# A nanobody against a GNAT acetyltransferase

The starting design is a 112-residue nanobody that lies across a helix of a GNAT-family acetyltransferase from Dokdonia pacifica, using both its CDR loops and its framework. All structures and binding effects here are computed, and would need confirming by experiment.

Target: MSEIVSIKENTSSYDMIYQHLKNVEGLYVPPLSTYVNLEDYSHKLSNKADTIEILFDNNLVGLAAYYNNDQYLYLSNISIEKEYLKRGYGTILINRLIEKSLLYKKKILLEVNKGNTKAIKFYKKHGFMVHKTIDDSYEMCLQ

Starting nanobody: EVQLVESGGGLVQAGGSLRLSCVASGITISNHLLAWYRQPPGNERDWVATILRGSTLYADSVKGRFTVSRDNAKNTLYLQMNSLEPEDTATYYCWDSRRIIWGQGTLVTVSS

Predicted complex (target, then binder):
């Protein structure tokens, strides 16, 4: 029996990542494409980042993309397609990243726009705290 | 079939202690990332503690008071809660990241 939902790492192509980001970019505050080129960002993620992926029926519906830097893990993107929200997938993605943090013994850093109150609340309920303020954004940290 | 069952909740005075258990059945939880979350009355579920093998993480609000541990032979996750405060009142849930399942919850009420 084929699994309808699966959790994978580093298996998504540029095309899958690009299509996912295009589908979710309007859920960002501000929308993702207002401050990044989606093609360039998708290439960077597919070539340079590590990914934790939720696949539904072989389609990428949830993505956490992070960089394993010398000093810390940097969470560049965490997103879930609108139709798949409120199914606990965000909790899965963030905890898989926390697993990496524990294995690598590195803190997690991220940047989030101050106006994105939903994302800030999500990070806080998973143990992230505001570390500092940078212009229109917070830098948040776990540990 | 596959279940996580929390127990050990109850009514306790502030300053007291409780030990919560989460027994897994139908799955083996060794080497899984396991977590405790809690849901205060009328609020959303908040993270409390995480354990992966020997590594642990704690929410700032419970650090130094709560200890997460596990017994792989008993397929059980524990949360030792000391110096309890009324703000710790919540339903406590265990969670297994690999099977994406929650337990049913156990209620902890801390009276002043």
């Amino acid at each position: 029996m084929s699994e309808i939902v699966s959790i994978k790492e580093n298996t998504s192509s540029y095309d899958m990542i690009y299509q996912h980001l295009k589908n979710v970019e309007g859920l960002y505050v501000p929308p993702l494409s207002t401050y990044v080129n989606l093609e360039d960002y998708s290439h960077k993620l597919s070539n340079k980042a590590d990914t934790i992926e939720i696949l539904f029926d072989n389609n990428l519906v949830g993505l956490a993309a992070y960089y394993n830097n010398d000093q810390y893990l940097y969470l560049s993107n965490i997103s879930i397609e609108k139709e798949y929200l409120k199914r606990g997938y965000g909790t899965i993605l963030i905890n898989r990243l926390i697993e990496k943090s524990l294995l690598y013994k590195k803190k997690i850093l991220l940047e989030v726009n101050k106006g994105n109150t939903k994302a800030i609340k999500f990070y806080k309920k998973h143990g992230f705290m505001v570390h500092k303020t940078i212009d229109d954004s917070y830098e948040m940290c776990l540990q | 079939e596959v279940q996580l069952v929390e127990s050990g909740g109850g009514l306790v005075q502030a300053g007291g202690s409780l030990r919560l258990s989460c027994v897994a059945s139908g799955i083996t939880i060794s080497n899984h990332l396991l977590a405790w979350y809690r849901q205060p009355p009328g609020n959303e579920r908040d993270w409390v503690a995480t354990i992966l093998r020997g590594s642990t993480l704690y929410a700032d609000s419970v650090k130094g008071r709560f200890t997460v541990s596990r017994d792989n032979a008993k397929n059980t996750l524990y949360l030792q809660m000391n110096s309890l405060e009324p703000e710790d009142t919540a339903t406590y849930y265990c969670w297994d990241s690999r099977r994406i399942i929650w337990g049913q919850g156990t209620l902890v009420t801390v009276s002043s």

Numbering runs sequentially along each chain rather than following an antibody scheme. The binder's CDR3 covers target Thr91, Ile92 and Arg96, its CDR1 meets Glu99, and its CDR2 reaches Leu102 and Leu103. In the framework, binder Tyr37, Glu44 and Trp47 grip the region around target Lys125 and His126.

Each mutant is built on the current lead, the best design so far, and compared with it. Changes always refer to the binder.

## The loops along the helix

What do Leu33Asn and Ser55Trp do together? Leu33 in CDR1 rests against target Glu99, and Ser55 in CDR2 grazes target Leu102. The mutant ranks far worse, with no reliable pose. Either the lost hydrophobic surface or the bulky tryptophan could be responsible.

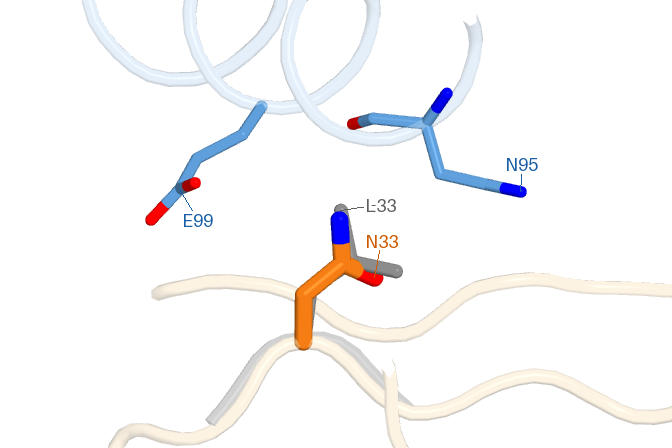
Leu33Asn is overlaid on the earlier pose near target Asn95 and Glu99, with the old side chain gray, the new one orange and target residues blue. The close-ups each come from a single predicted structure, whose polar contacts are dashed; only those that persist from model to model count as bonds in the text.

How about Ser55Gly with Ser97Thr? Ser55 brushes target Leu102, while Ser97 in CDR3 just reaches target Arg96. The pair is predicted to weaken binding greatly, and the model cannot place the nanobody confidently. Such light contacts do not explain this, though glycine's flexibility or threonine's branching might disturb a loop.

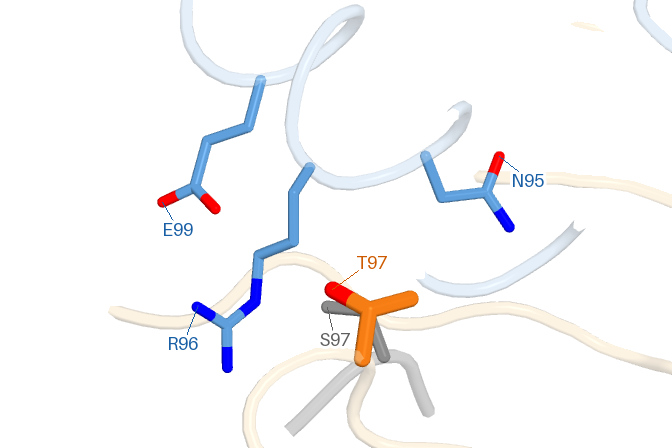
Ser97Thr is shown with target Asn95, Arg96 and Glu99.

What does Thr50Ala do alone? Thr50 in CDR2 lightly touches target Asn95 and Leu102. Predicted affinity increases, and this mutant becomes the current lead. Ala50 grazes target Ile98 and Leu102. Binder Trp47 and Leu57 now pack against target Leu142, and binder Lys63 hydrogen-bonds to the backbone of target Gln143, although binder Leu52 leaves target Glu99. A smaller, nonpolar residue probably lets the surrounding surface settle closer.

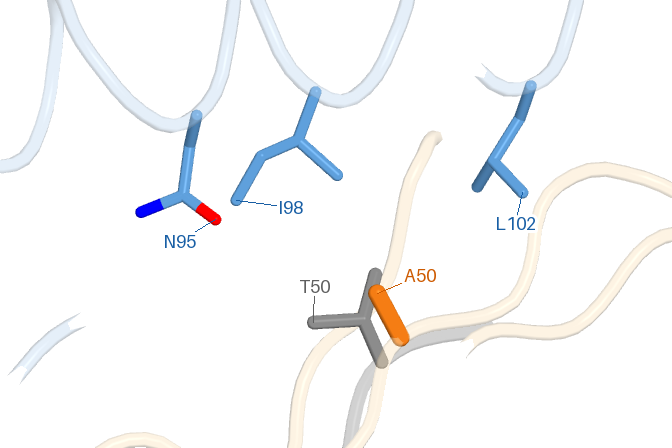
Thr50Ala is shown with target Asn95, Ile98 and Leu102.

What happens with Leu33Trp and Arg98Gln? In the current lead, Leu33 lies against target Asn95, Ile98 and Glu99. Arg98 in CDR3 forms a salt bridge with target Glu99 but also sits near the like-charged target Arg96. The combination is computed to be very unfavorable and yields no dependable pose. Tryptophan may be too large against the helix, but its effect cannot be separated from the glutamine's.

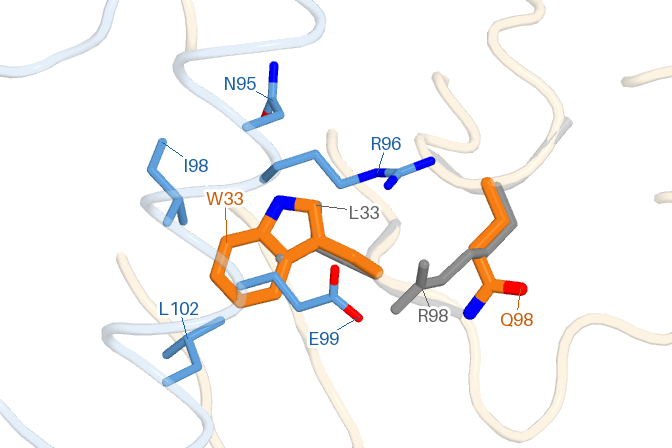
Leu33Trp and Arg98Gln are overlaid on the earlier pose near target Asn95, Arg96, Ile98 and Glu99.

How does CDR2 respond to Ile51Leu and Thr56Trp? Both original residues make only glancing contact with target Leu102. The modelled interface deteriorates sharply, leaving the binder's position uncertain. Both changes remove a β-branched side chain, so the cause may lie in the loop's own shape.

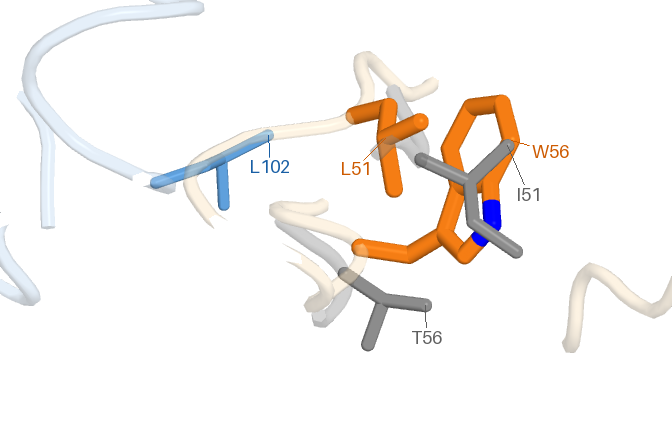
Ile51Leu and Thr56Trp are overlaid on the earlier pose beside target Leu102.

## Around target Asn95 and Leu103

What follows from Ala35His? Ala35 in CDR1 only just meets target Asn95. This single change is predicted to weaken binding severely, and no convincing pose emerges. The light contact probably reflects a small side chain in a tight space, with no room for a ring.

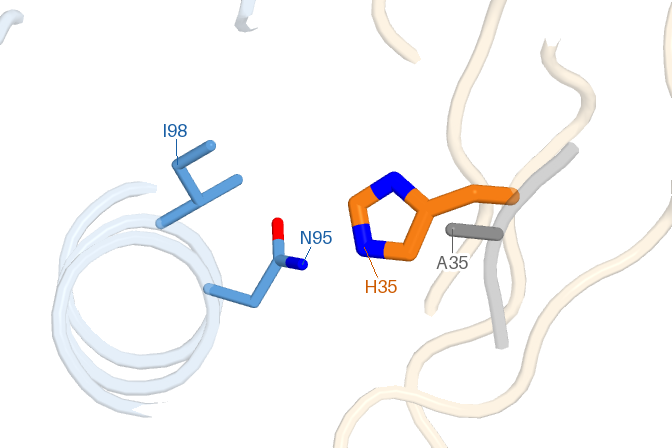
Ala35His is shown with target Asn95 and Ile98.

And Ala35Ile together with Leu52Gly? Ala35 skims target Asn95, while Leu52 in CDR2 packs against target Leu102 and Leu103. The mutant ranks much worse and lacks a trustworthy pose. Isoleucine may crowd position 35 as histidine seems to, and glycine removes a hydrophobic contact, so either could suffice.

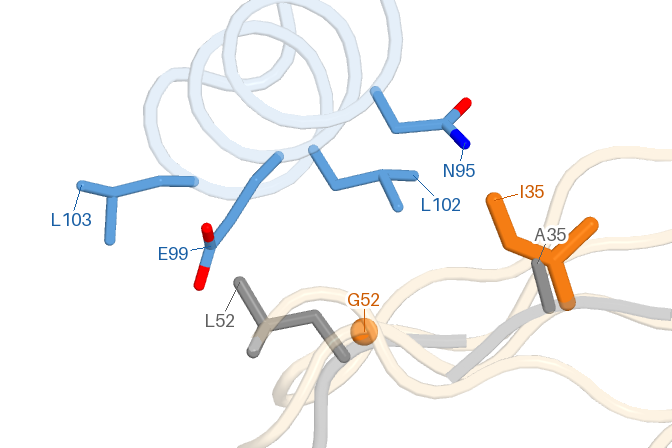
Leu52Gly and Ala35Ile are shown with target Asn95, Glu99, Leu102 and Leu103.

What comes of pairing Leu33Val with Arg53Tyr? Leu33 covers target Asn95, Ile98 and Glu99, and Arg53 in CDR2 brushes target Leu103. Predicted affinity decreases steeply, with no settled arrangement of the complex. Valine may be too short to replace leucine, although the tyrosine could contribute.

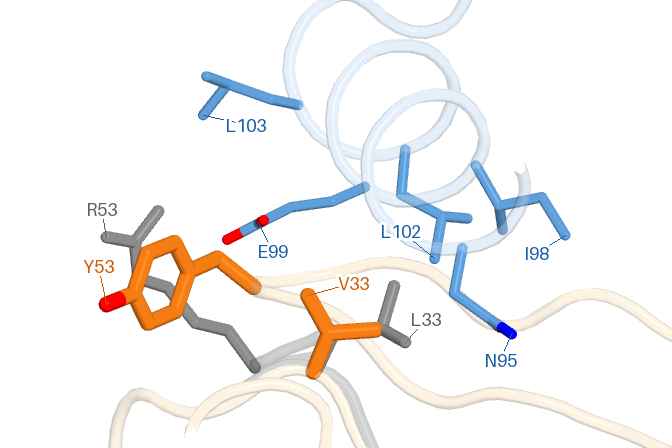
Leu33Val and Arg53Tyr are overlaid on the earlier pose near target Asn95, Ile98, Glu99 and Leu103.

What about replacing two arginines, through Arg53Phe and Arg98Asn? Arg53 grazes target Leu103, and Arg98 pairs with target Glu99 while lying near Arg96. This mutant ranks worse. Phe53 finds no lasting contact, Asn98 merely brushes target Arg96, and binder Leu33 loses its packing on target Ile98. The salt bridge is gone too, but the paired changes leave the cause open.

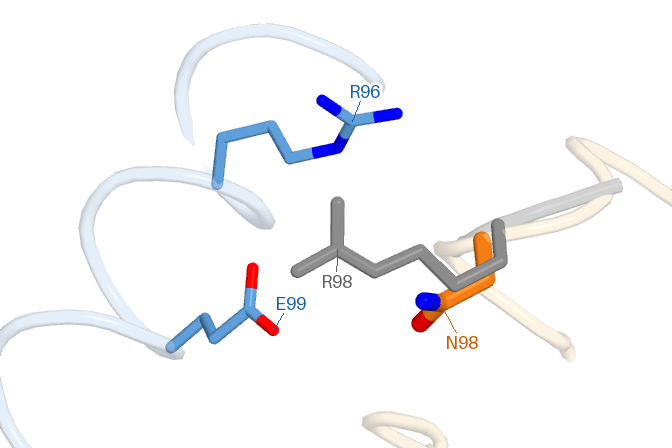
Arg98Asn is shown with target Arg96 and Glu99.

## CDR2 and the neighboring surface

What is the effect of Ala50Leu? Ala50 sits lightly against target Ile98 and Leu102. The change is computed to be strongly unfavorable, and the pose becomes unreliable. Since alanine also outranks threonine, space here seems to matter more than added hydrophobic surface.

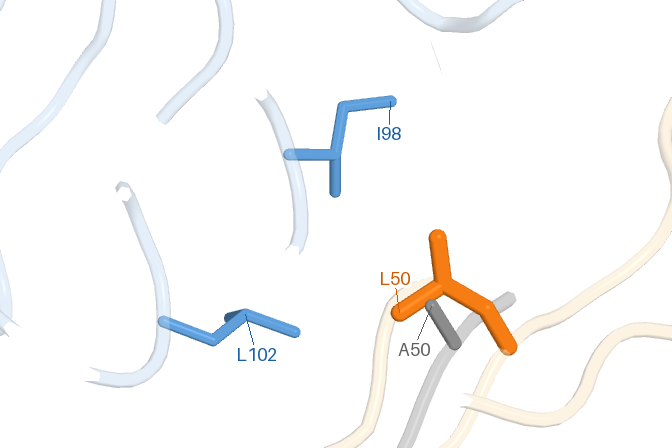
Ala50Leu is shown with target Ile98 and Leu102.

How does Leu57His fare? Leu57 in CDR2 packs against target Leu142 and Gln143. The modelled interface deteriorates markedly. His57 hydrogen-bonds to target Ser101 and packs on Leu102 and Gln143, but no longer on Leu142. Binder Lys63 loses its hydrogen bond, and binder Leu33 its packing on target Asn95. A new polar contact apparently cannot make up for leucine's nonpolar fit.

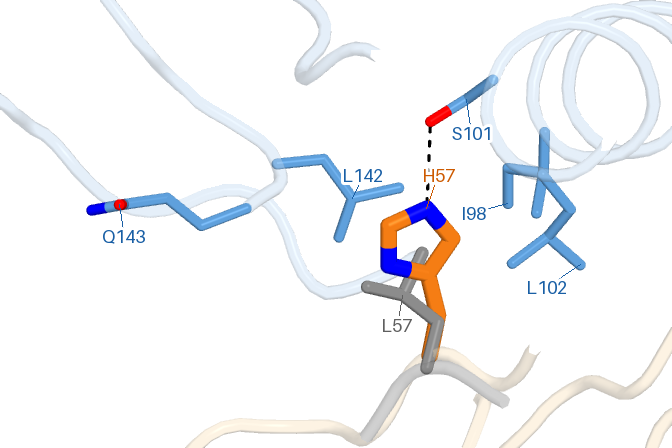
Leu57His is shown with target Ser101, Leu102, Leu142 and Gln143.

What do Ser55Leu and Tyr58Phe bring? In the current lead, Ser55 rests on target Leu102, while Tyr58, also in CDR2, has no consistent target contact. The pair is predicted to strengthen binding, and both changes are carried forward. Leu55 packs on target Leu102, and Phe58 still makes no steady contact. Binder Trp47 gains target Ile98, while binder Ile100 leaves target Ile7. Leucine against leucine is a plausible source of the gain, though neither change is tested alone.

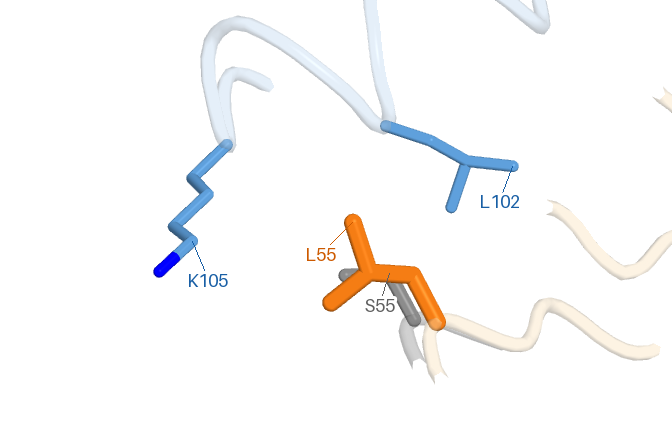
Ser55Leu is shown with target Leu102 and Lys105.

What happens when Gly54Asp and Arg98Glu add negative charge? Gly54 in CDR2 has no steady contact, and Arg98 still bridges to target Glu99 near Arg96. The mutant ranks better and becomes the current lead. Asp54 makes no lasting contact, Glu98 sits near the like-charged target Glu99, and binder Leu33 loses target Ile98. These contacts do not explain the gain. Relief of repulsion from target Arg96 is possible, but the mutants with neutral Gln98 or Asn98 remove that too and rank worse. The salt bridge, at least, appears dispensable.

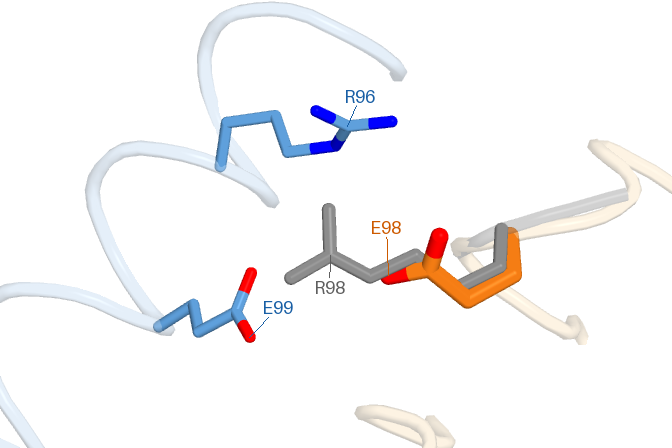
Arg98Glu is shown with target Arg96 and Glu99.

## CDR1 and the flanking loops

How do Leu33Ser and Glu98Asp affect the complex? Leu33 now packs on target Asn95 and Glu99, and Glu98 lies near that same glutamate. Predicted affinity decreases greatly, and no pose is well supported. Aspartate keeps the charge, so the loss of leucine's packing is a natural suspect, though the shorter acid may also matter.

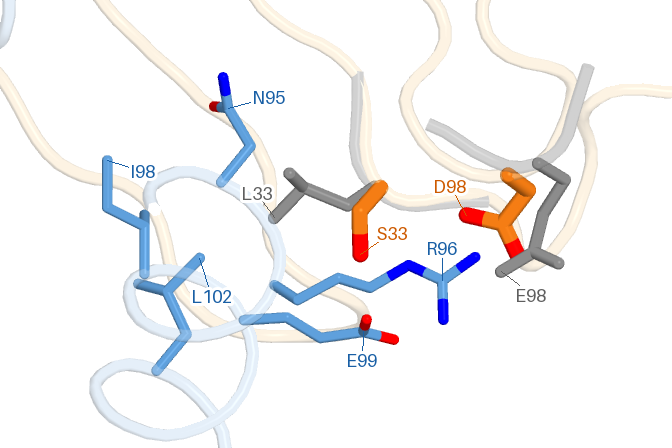
Leu33Ser and Glu98Asp are overlaid on the earlier pose near target Asn95, Arg96 and Glu99.

What about Leu33Val with Ile51Thr? Leu33 spans target Asn95 and Glu99, and Ile51 skims target Leu102. The result ranks far worse. Val33 keeps Glu99 but loses Asn95, Thr51 still grazes Leu102, and binder Glu98 is no longer close to target Glu99. Valine's shorter reach may be costly, as may a polar residue at position 51.

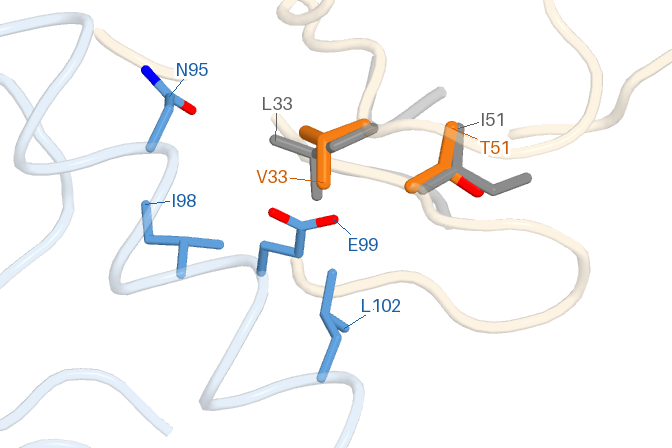
Leu33Val and Ile51Thr are shown with target Asn95, Glu99 and Leu102.

What do Leu33Ser and Leu55Ala do in combination? Leu33 lies on target Asn95 and Glu99, and Leu55 on target Leu102. Together they are computed to be highly unfavorable, and the binder has no clear placement. Trimming both leucines probably leaves too little nonpolar surface against the helix.

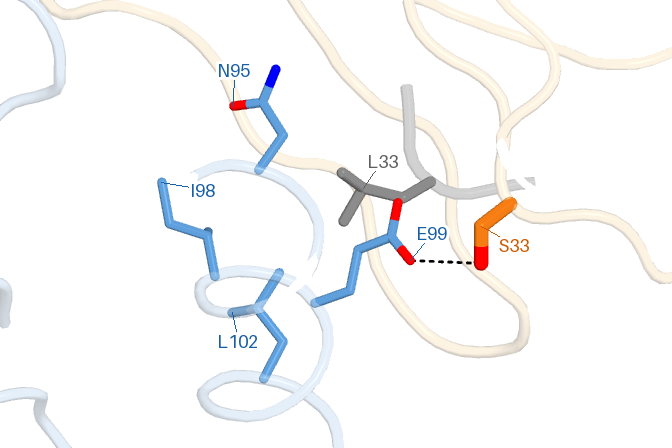
Leu33Ser is shown with target Asn95, Ile98, Glu99 and Leu102.

How do Leu33Arg and Ala50Phe play out? Leu33 contacts target Asn95 and Glu99, while Ala50 brushes target Ile98 and Leu102. The modelled interface deteriorates drastically, without a credible pose. Arginine could in principle pair with target Glu99, but phenylalanine probably overfills position 50, as leucine appears to, and would mask any benefit.

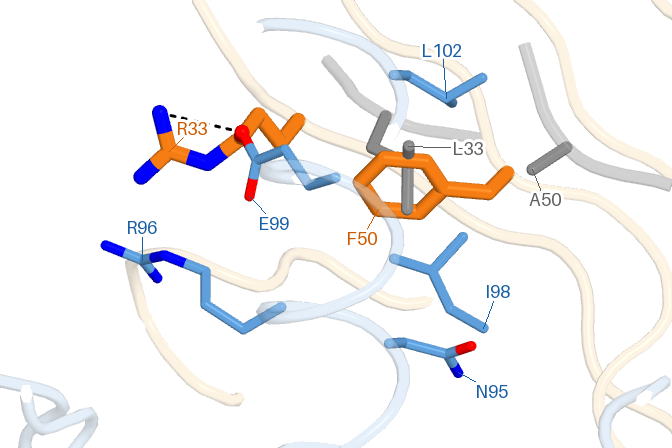
Leu33Arg and Ala50Phe are overlaid on the earlier pose near target Asn95, Ile98, Glu99 and Leu102.

What results from Phe58Leu and Ile100Met? Phe58 just touches target Gln143 in the current lead, and Ile100 in CDR3 packs on target Ile92. Predicted affinity is essentially unchanged, so the lead stays. Leu58 still grazes Gln143, and Met100 reaches target Ile7 as well as Ile92. Binder Trp102 picks up target Thr91, and binder Glu98 is no longer near target Glu99. These sites seem to tolerate similar hydrophobic residues, and the extra contacts bring no clear gain.

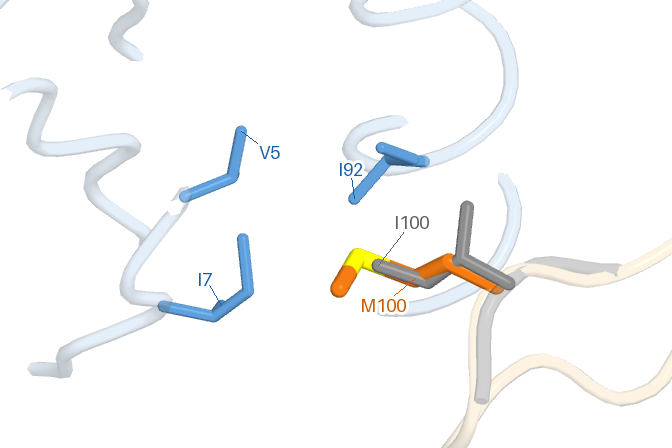
Ile100Met is shown with target Val5, Ile7 and Ile92.

## The whole interface

The best design carries Thr50Ala, Gly54Asp, Ser55Leu, Tyr58Phe and Arg98Glu. It ranks far better than the start, and its interface is predicted with confidence.

Final nanobody: EVQLVESGGGLVQAGGSLRLSCVASGITISNHLLAWYRQPPGNERDWVAAILRDLTLFADSVKGRFTVSRDNAKNTLYLQMNSLEPEDTATYYCWDSERIIWGQGTLVTVSS

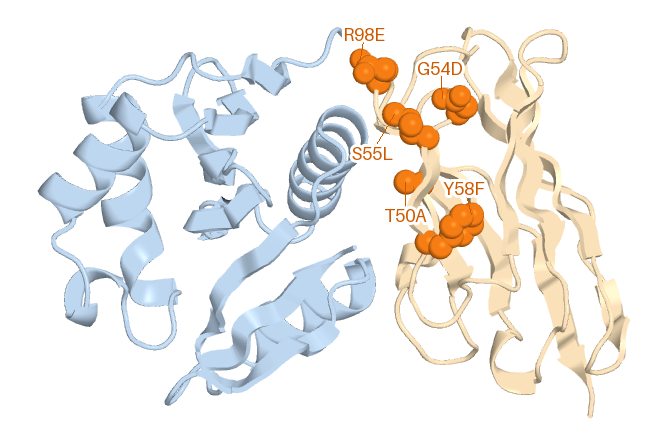
The final complex shows the target in pale blue and the binder in pale orange, with side chains that differ from the start as orange spheres.

## What this target wants from a binder

The predictions favor close, largely nonpolar packing along the target helix. Binder Leu52 and Leu55 cover target Leu102, Leu52 also reaches Leu103, and binder Trp95 and Ile100 cover the Ile92 end. Binder Leu33 lies on target Asn95 and Glu99. Every mutant replacing it ranks far worse, though always alongside another change.

The framework supplies anchors that no mutant tests. Binder Tyr37 hydrogen-bonds to target Asn95 and His126, and binder Glu44 forms a salt bridge with target Lys125. Binder Trp47 packs on target Ile98, His126, Gly127 and Leu142, with a backbone hydrogen bond to Lys125. Nearby, binder Asp60 rests on target Met129, and binder Lys63 bonds to the backbone of target Gln143.

Single changes give the clearest guidance: the predictions favor alanine at binder positions 35 and 50, and leucine at 57 against target Leu142. Glu98 is favored together with Asp54, for reasons that remain unclear, while positions 58 and 100 appear to accept other hydrophobic residues. The models argue against adding bulk at 35 or 50, shrinking the leucines that face the helix, or trading a snug nonpolar contact for a hydrogen bond.